# Substitutions in a minibinder against a Bdellovibrionales peptide N-acetyltransferase

The binder covers a patch of strands and adjoining loops on this peptide N-acetyltransferase, where aromatic and aliphatic side chains lie among acidic and basic ones. All structures are computed, so every binding effect described is a prediction and not a measurement.

Target sequence: MQTFDDYGEITVLTKSHGQQIWDVLQEAYGSAGCPVGGTWNKELLKQELKHGQGIGLMGPKGLTSFVLYRHFDEHREITALATHPSRQKKGDMRYLLTYLIERRSPSERIWLEVHAENTPAQHLYKNLGFEEVGRRPRYYRDGGDAVLFHLGTF

Starting 66-residue minibinder: MVVTMTLEEVKEILSSPIRKVVLPGENKLYFLAEKDGRRYLIYIEGDVARVDIDPDIDLDDVEVIP

A model of the two together, with the target as the first chain:
């Protein structure tokens, strides 16, 4: 039997989780080689936690995966997500995103961006019902495009 | 000037360089796009988009979402 309780309890993240979120970001992406990791610094993360919301999975050693987002009228913007390397490819992010999606109102739209060459992430989002709707040219430090994904009714 | 576009029409503009912005006093996600020398402030509402072409907004007052 496949159940979501195998991933532990979903936790609402606050400013007190800031260091744990930072550590997962750094382990998952690294500062020098990952476009997303290079986009964030601690002050930007602090401001994002001040203005937005977050959910995460807590393992025995602390936070293992998270999703940060902004909640607007009729829209949500996922602004950051990561899974600690020790938990990657185990369904953690699918579980978190499914939780977020199932709790939206029916008319609510969810947006995210992803590197154009990050095929595994794009596959995950498409399987969750997201579709590509646009691009941000040369958004990432490596000169790569960001692909804009959207979940909602067109 | 404010027009209404279909979601298919606005997808072409969303493929241009865009920023995600929040206007003062609002809790709404806008896309600010630049295409062919013009700026488009886009708000998707239901199944259409409200698009303000060359909007009269002070860019120093908007919040840009990363």
């Amino acid at each position: 039997m496949q159940t979501f309780d195998d991933y532990g309890e979903i936790t609402v993240l606050t400013k007190s989780h800031g260091q744990q979120i930072w550590d997962v970001l750094q382990e998952a992406y690294g500062s020098a080689g990952c476009p997303v990791g290079g986009t964030w610094n601690k002050e930007l993360l602090k401001q994002e936690l001040k203005h937005g919301q977050g959910i995460g999975l807590m393992g025995p050693k602390g936070l293992t995966s998270f999703v940060l987002y902004r909640h607007f009228d009729e829209h949500r913007e996922i602004t950051a997500l990561a899974t600690h390397p020790s938990r990657q490819k185990k369904g953690d992010m699918r579980y978190l995103l499914t939780y977020l999606i199932e709790r939206r109102s029916p008319s609510e739209r969810i947006w995210l961006e992803v590197h154009a060459e990050n095929t595994p992430a794009q596959h995950l989002y498409k399987n969750l019902g997201f579709e590509e709707v646009g691009r941000r040219p040369r958004y990432y430090r490596d000169g790569g495009d960001a692909v804009l994904f959207h979940l909602g009714t067109f | 000037m404010v027009v209404t576009m279909t979601l298919e029409e606005v997808k072409e503009i969303l493929s241009s360089p865009i920023r995600k912005v929040v206007l003062p006093g609002e809790n709404k996600l806008y896309f600010l796009a630049e295409k062919d020398g013009r700026r488009y402030l886009i708000y998707i509402e239901g199944d259409v988009a409200r698009v303000d072409i060359d909007p009269d907004i002070d860019l120093d007052d908007v919040e840009v979402i990363p």

Each step is compared with the baseline, the best design up to that point.

## Asn27 to Asp and Ile44 to Phe

The predicted effect of Asn27 to Asp with Ile44 to Phe is negative. Binder loop residue 27 keeps its backbone hydrogen bond with target Asp73 but loses its other bond to that residue, plausibly because an acid replaces a hydrogen-bond donor. Strand residue 44 still packs against target Arg109 and Trp111, but no longer His75.

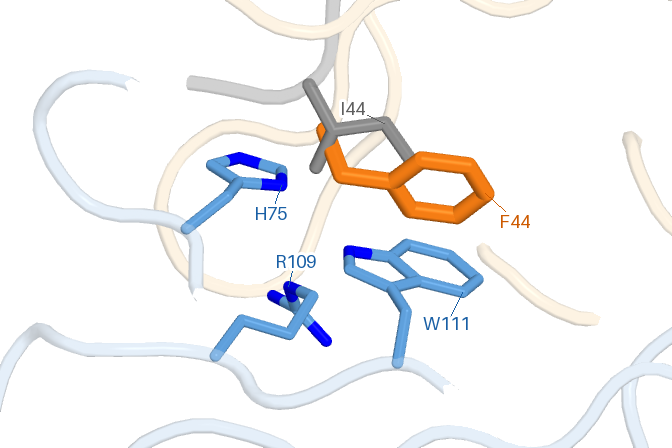
Binder Ile44 (gray) to Phe (orange) is shown with target His75, Arg109 and Trp111 (blue). The close-ups each come from a single predicted structure, whose polar contacts are dashed; the description keeps to bonds found in a majority of the models.

## Arg19 to Tyr and Asp47 to Glu

Arg19 to Tyr with Asp47 to Glu leaves predicted binding about unchanged, and the baseline stays. Both binder positions are peripheral: strand residue 19 only grazes target Arg136 in either form, and loop residue 47 gives up a faint contact with target Arg109.

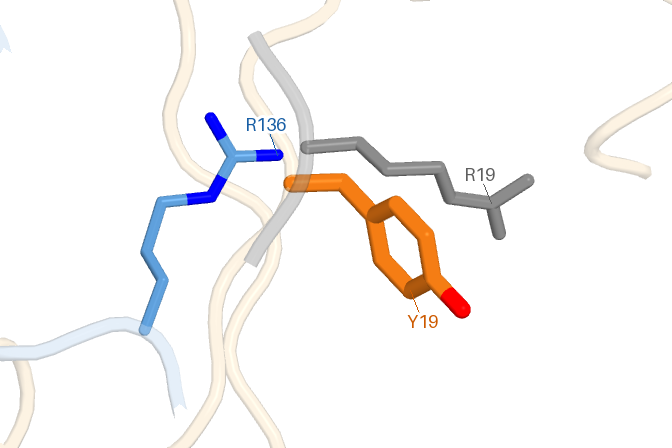
Binder Arg19 to Tyr is shown beside target Arg136.

## Lys28 to Arg and Ile65 to Leu

Lys28 to Arg with Ile65 to Leu gives a predicted gain, and both are carried forward. These conservative loop substitutions preserve their contacts, residue 28 brushing target Phe72 and Asp73 and residue 65 resting on Phe72. Elsewhere, binder Leu14 and Ile44 gain packing on target Phe154, and binder Asn27 on Asp73, suggesting a subtly better fit.

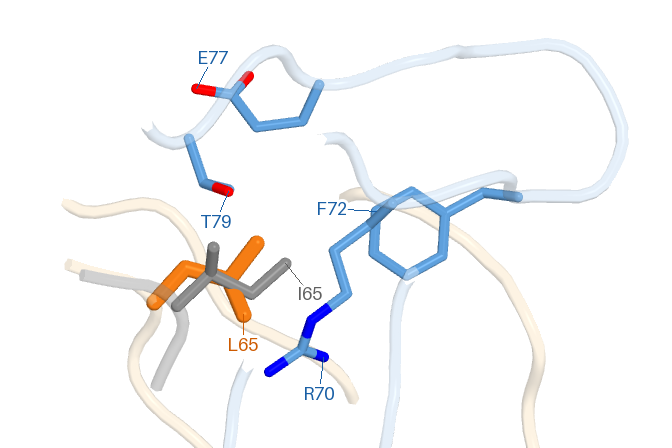
Binder Ile65 to Leu is shown with target Arg70, Phe72, Glu77 and Thr79.

## Ser16 to Phe and Pro66 to Tyr

Ser16 to Phe with Pro66 to Tyr is expected to hurt greatly. Binder loop residue 16 remains marginal to target Arg135, while terminal Tyr66 exchanges proline's faint contacts for packing on target Leu44. Binder Leu14 and Tyr43 lose their packing on target Phe154 and His75, so the added bulk may unsettle the interface.

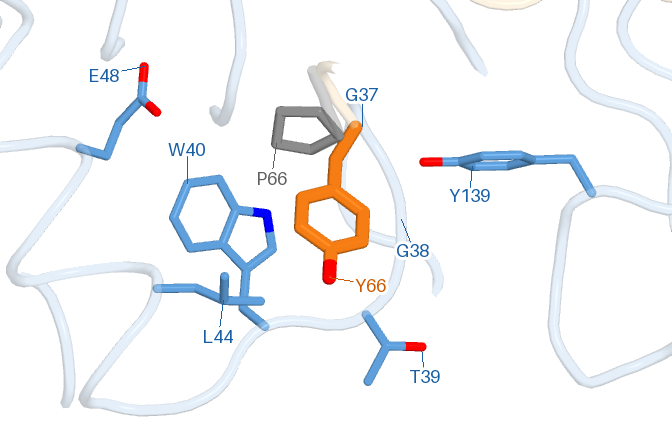
Binder Pro66 to Tyr is shown with target residues including Trp40, Leu44, Glu48 and Tyr139.

## Leu7 to Ile and Leu29 to Ile

A large predicted loss follows Leu7 to Ile with Leu29 to Ile. The variant cannot be placed reliably on the target. In the baseline, the binder's helical Leu7 meets target Phe154, and its loop residue Leu29 lies against target Phe72, His75 and Trp111. Branching nearer the backbone may suit either site poorly.

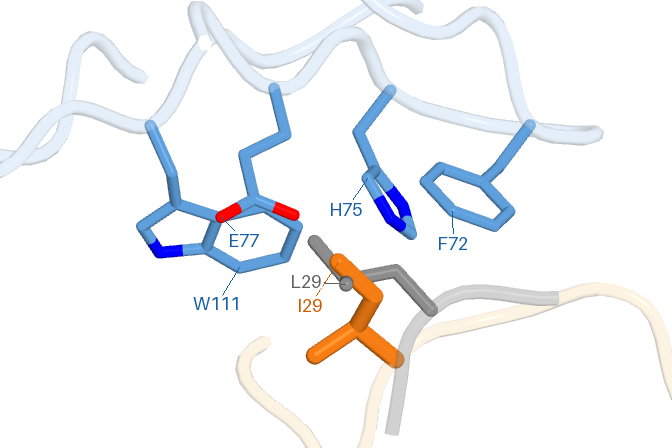
Binder Leu29 to Ile is shown with target Phe72, His75, Glu77 and Trp111.

## Lys11 to Arg and Pro66 to Ile

With Lys11 to Arg and Pro66 to Ile, the design is a much poorer predicted binder. Its pose shifts: helix residue 11 leaves target Val133 and Phe154 and merely skims Asp73, while Ile66 grazes target Gly37. Binder Asn27 also loses its backbone bond with Asp73. Either substitution could drive the movement.

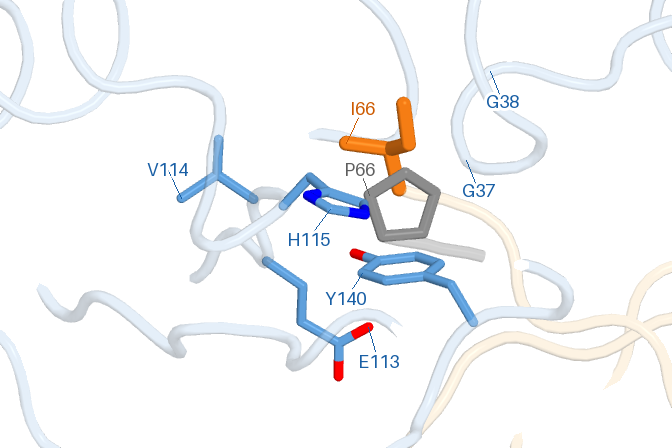
Binder Pro66 to Ile is shown near target Gly37, Gly38, Glu113 and His115, with the baseline laid onto the variant's pose.

## Phe31 to Tyr

Phe31 to Tyr alone has a strongly negative predicted effect, and no dependable pose emerges. On the binder's third strand, Phe31 packs against target Trp111 and Leu148. This hydrophobic site probably lacks room or a partner for the added hydroxyl.

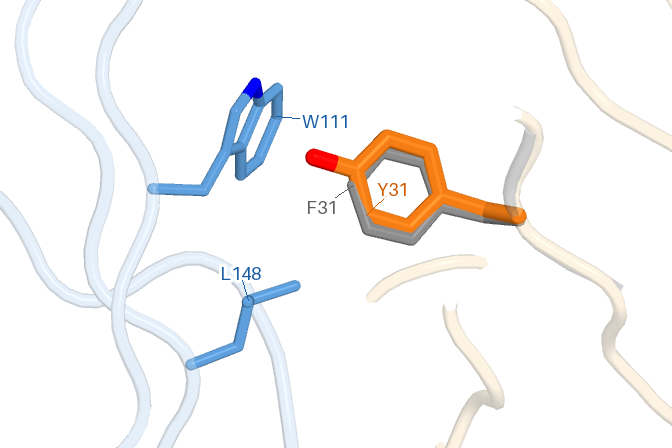
Binder Phe31 to Tyr is shown with target Trp111 and Leu148, with the variant laid onto the baseline pose.

## Asn27 to Ser and Phe31 to Leu

Asn27 to Ser with Phe31 to Leu brings a large predicted loss, leaving the binder's placement uncertain. Serine may be too short to reproduce asparagine's contacts with target Phe72 and Asp73, and leucine lacks the flat ring that meets target Trp111. Their separate costs are unknown.

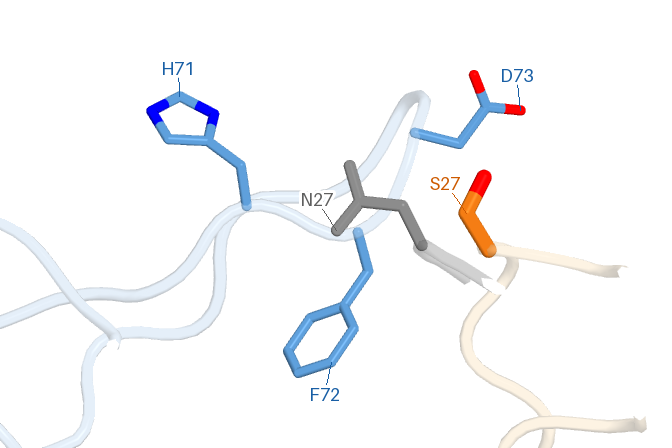
Binder Asn27 to Ser is shown with target His71, Phe72 and Asp73.

## Leu7 to Trp and Ser15 to Tyr

Leu7 to Trp with Ser15 to Tyr is expected to hurt substantially. The binder adopts another pose, with residue 7 moving from target Phe154 to Phe72. Residue 15, formerly near target Val133 to Arg135, now hydrogen-bonds to Asp73 and packs on His75. The original arrangement may not accommodate these larger rings on the binder's helix.

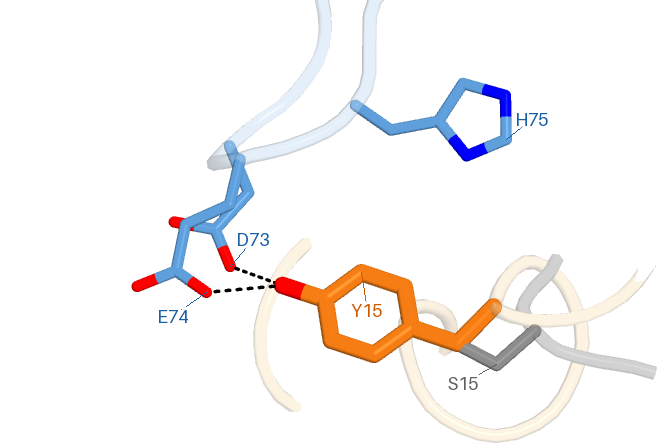
Binder Ser15 to Tyr is shown with target Asp73, Glu74 and His75, with the baseline laid onto the variant's pose.

## Arg28 to Val

Arg28 to Val yields a far poorer predicted binder. Both side chains only brush target Phe72 and Asp73, so local contacts do not explain the result. Binder Leu7, Lys11 and Leu14 all lose packing on target Phe154, hinting at an indirect effect of the altered loop.

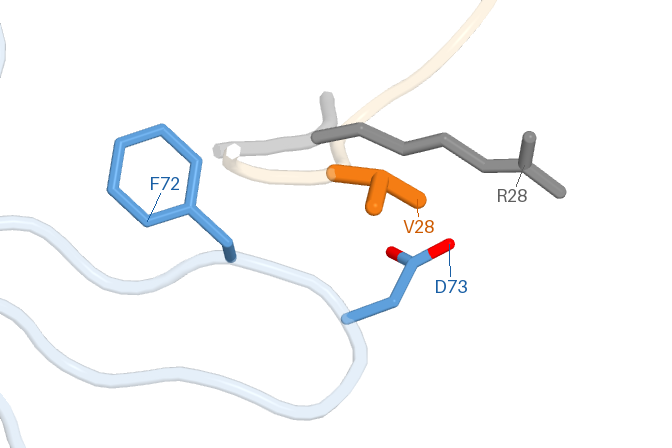
Binder Arg28 to Val is shown beside target Phe72 and Asp73.

## Ile18 to Tyr and Tyr43 to Asn

For Ile18 to Tyr with Tyr43 to Asn, the predicted effect is negative. In a different pose, binder strand residue 18 keeps its backbone bond to target Arg136 but trades packing there for packing and a hydrogen bond with target Glu77. The shorter Asn43 makes no lasting contact, whereas tyrosine lies against target His75.

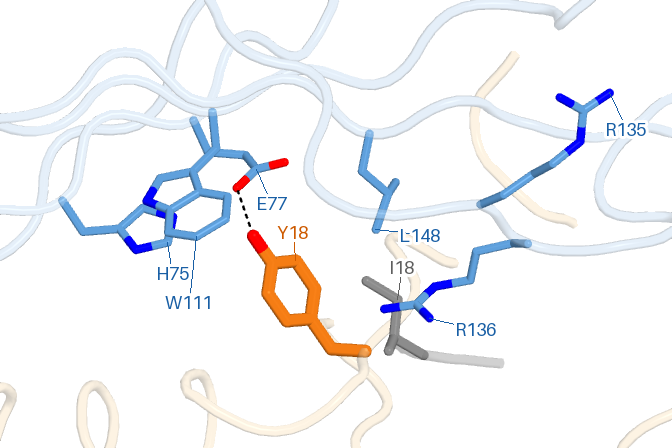
Binder Ile18 to Tyr is shown with target residues including Glu77, Trp111 and Arg136.

## Leu7 to His and Tyr43 to Gly

Leu7 to His with Tyr43 to Gly produces a large predicted loss and no trustworthy pose. Histidine makes the binder's contact point for target Phe154 more polar. Glycine removes the ring that meets target His75 and may also weaken the binder's fourth strand.

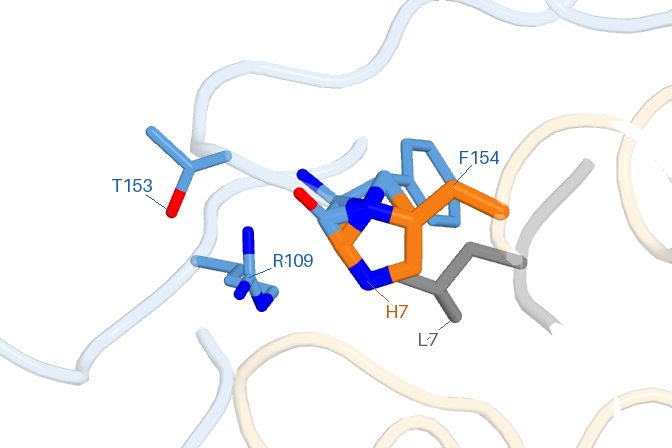
Binder Leu7 to His is shown with target Arg109, Thr153 and Phe154.

## Ile44 to Phe and Leu65 to Arg

Ile44 to Phe with Leu65 to Arg is expected to help, and both enter the baseline. Binder Arg65 still packs on target Phe72 and adds a salt bridge to Glu77, despite the nearby positive charge of target Arg70. Binder Phe44 retains its backbone bond to target His75 and its packing on Arg109 and Trp111, but sheds packing on His75 and Phe154. The salt bridge is a plausible source of the gain, though neither substitution is tested alone.

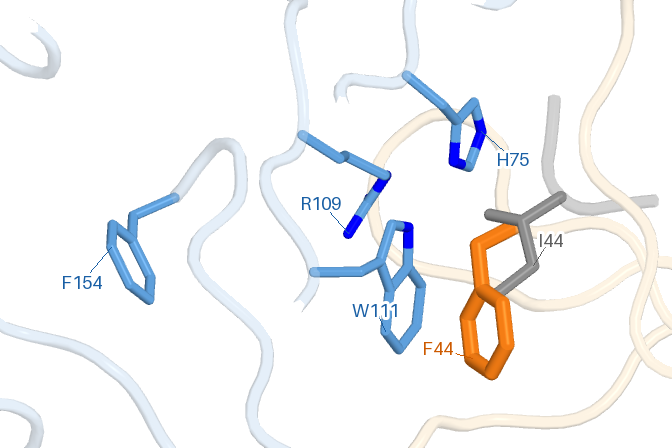
Binder Ile44 to Phe is shown with target His75, Arg109, Trp111 and Phe154.

## Ser16 to Asp and Arg65 to Lys

Ser16 to Asp with Arg65 to Lys results in a predicted loss. Binder Lys65 preserves the salt bridge to target Glu77 and the packing on Phe72, while Asp16, like serine, scarcely reaches target Arg135 and Pro137. Binder Glu45 now approaches target Glu74, a possible repulsion, but the contacts offer no clear explanation.

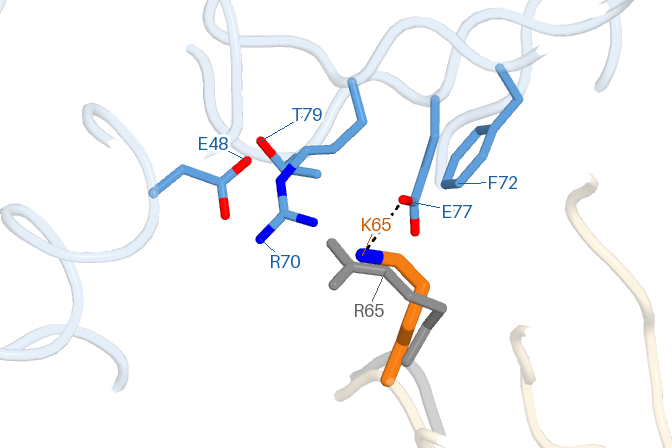
Binder Arg65 to Lys is shown with target residues including Arg70, Phe72 and Glu77.

## Ile18 to Tyr

Ile18 to Tyr by itself has a positive predicted effect and is retained. Isoleucine packs only on target Arg136, whereas tyrosine also covers Arg135 and Leu148, hydrogen-bonds to Glu113 and restores a backbone bond to Arg136 lost two steps earlier. Binder Tyr43 also gains a hydrogen bond to target Glu74. The earlier loss with Tyr18 may therefore reflect the accompanying Asn43 or the different baseline.

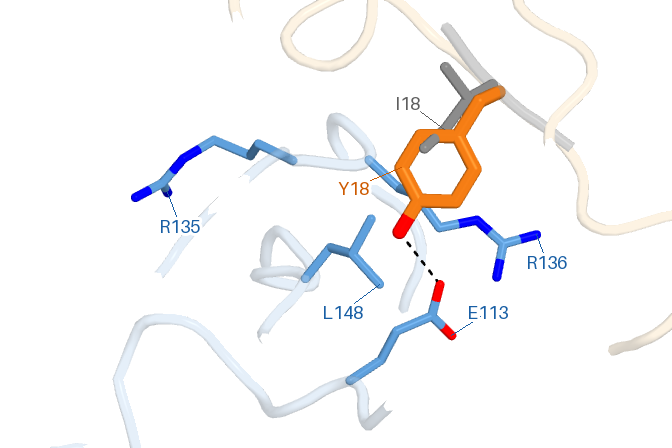
Binder Ile18 to Tyr is shown with target Glu113, Arg135, Arg136 and Leu148.

## Lys11 to Asp and Tyr18 to Phe

Lys11 to Asp with Tyr18 to Phe makes a much poorer predicted binder. Lacking the hydroxyl, binder Phe18 loses the bond to target Glu113, and it no longer packs on Arg135. The short Asp11 only grazes target Val133, and binder Leu7 loses its packing on Val133 and His150. Both substitutions may contribute.

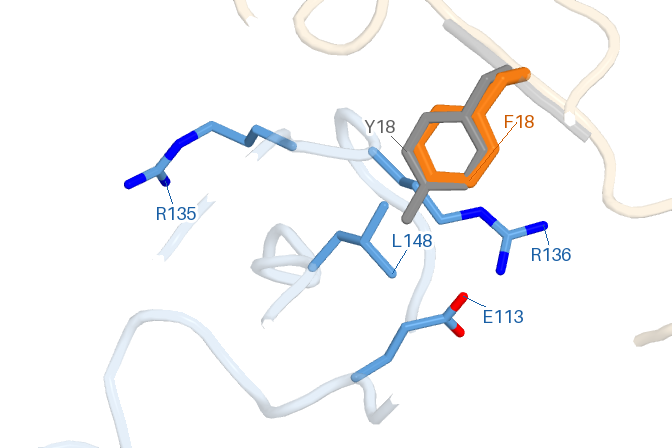
Binder Tyr18 to Phe is shown with target Glu113, Arg135, Arg136 and Leu148.

## The resulting design

The best design combines Ile18 to Tyr, Lys28 to Arg, Ile44 to Phe and Ile65 to Arg (by way of Leu). It is a far better predicted binder than the start, and its interface is modeled with confidence.

Final sequence: MVVTMTLEEVKEILSSPYRKVVLPGENRLYFLAEKDGRRYLIYFEGDVARVDIDPDIDLDDVEVRP

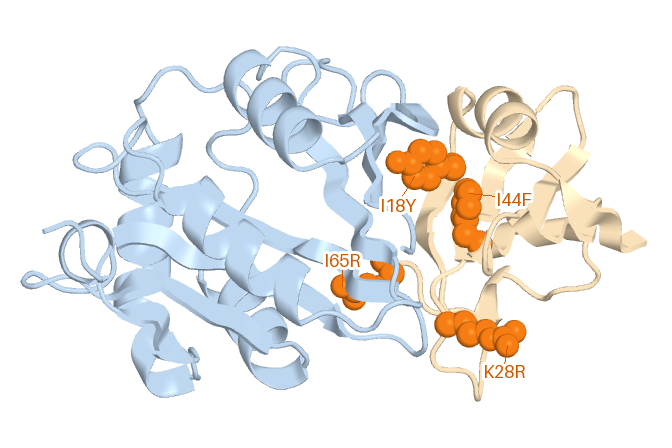
The final complex shows the target in pale blue, the binder in pale orange and the side chains that differ from the start as orange spheres.

## What the target wants from a binder

The predictions favor a nonpolar core of binder Leu29, Phe31 and Phe44 around target Trp111, with Leu7 and Lys11 against target Val133. Around it, they favor a hydroxyl-bearing ring at binder position 18 for target Glu113, Asn27 for target Asp73, and Tyr43 for target Glu74 and His75. Binder Lys20 and Arg65 supply positive charge for target Glu77, while the backbones of binder residues 14, 18, 27, 44, 46 and 66 make hydrogen bonds.

The clearest things to avoid are tyrosine at binder position 31 and valine at 28, each a large predicted loss alone. Paired substitutions argue more tentatively against replacing binder Leu7, Lys11 or Pro66, shrinking Tyr43, removing the Tyr18 hydroxyl, or placing an acid at position 27.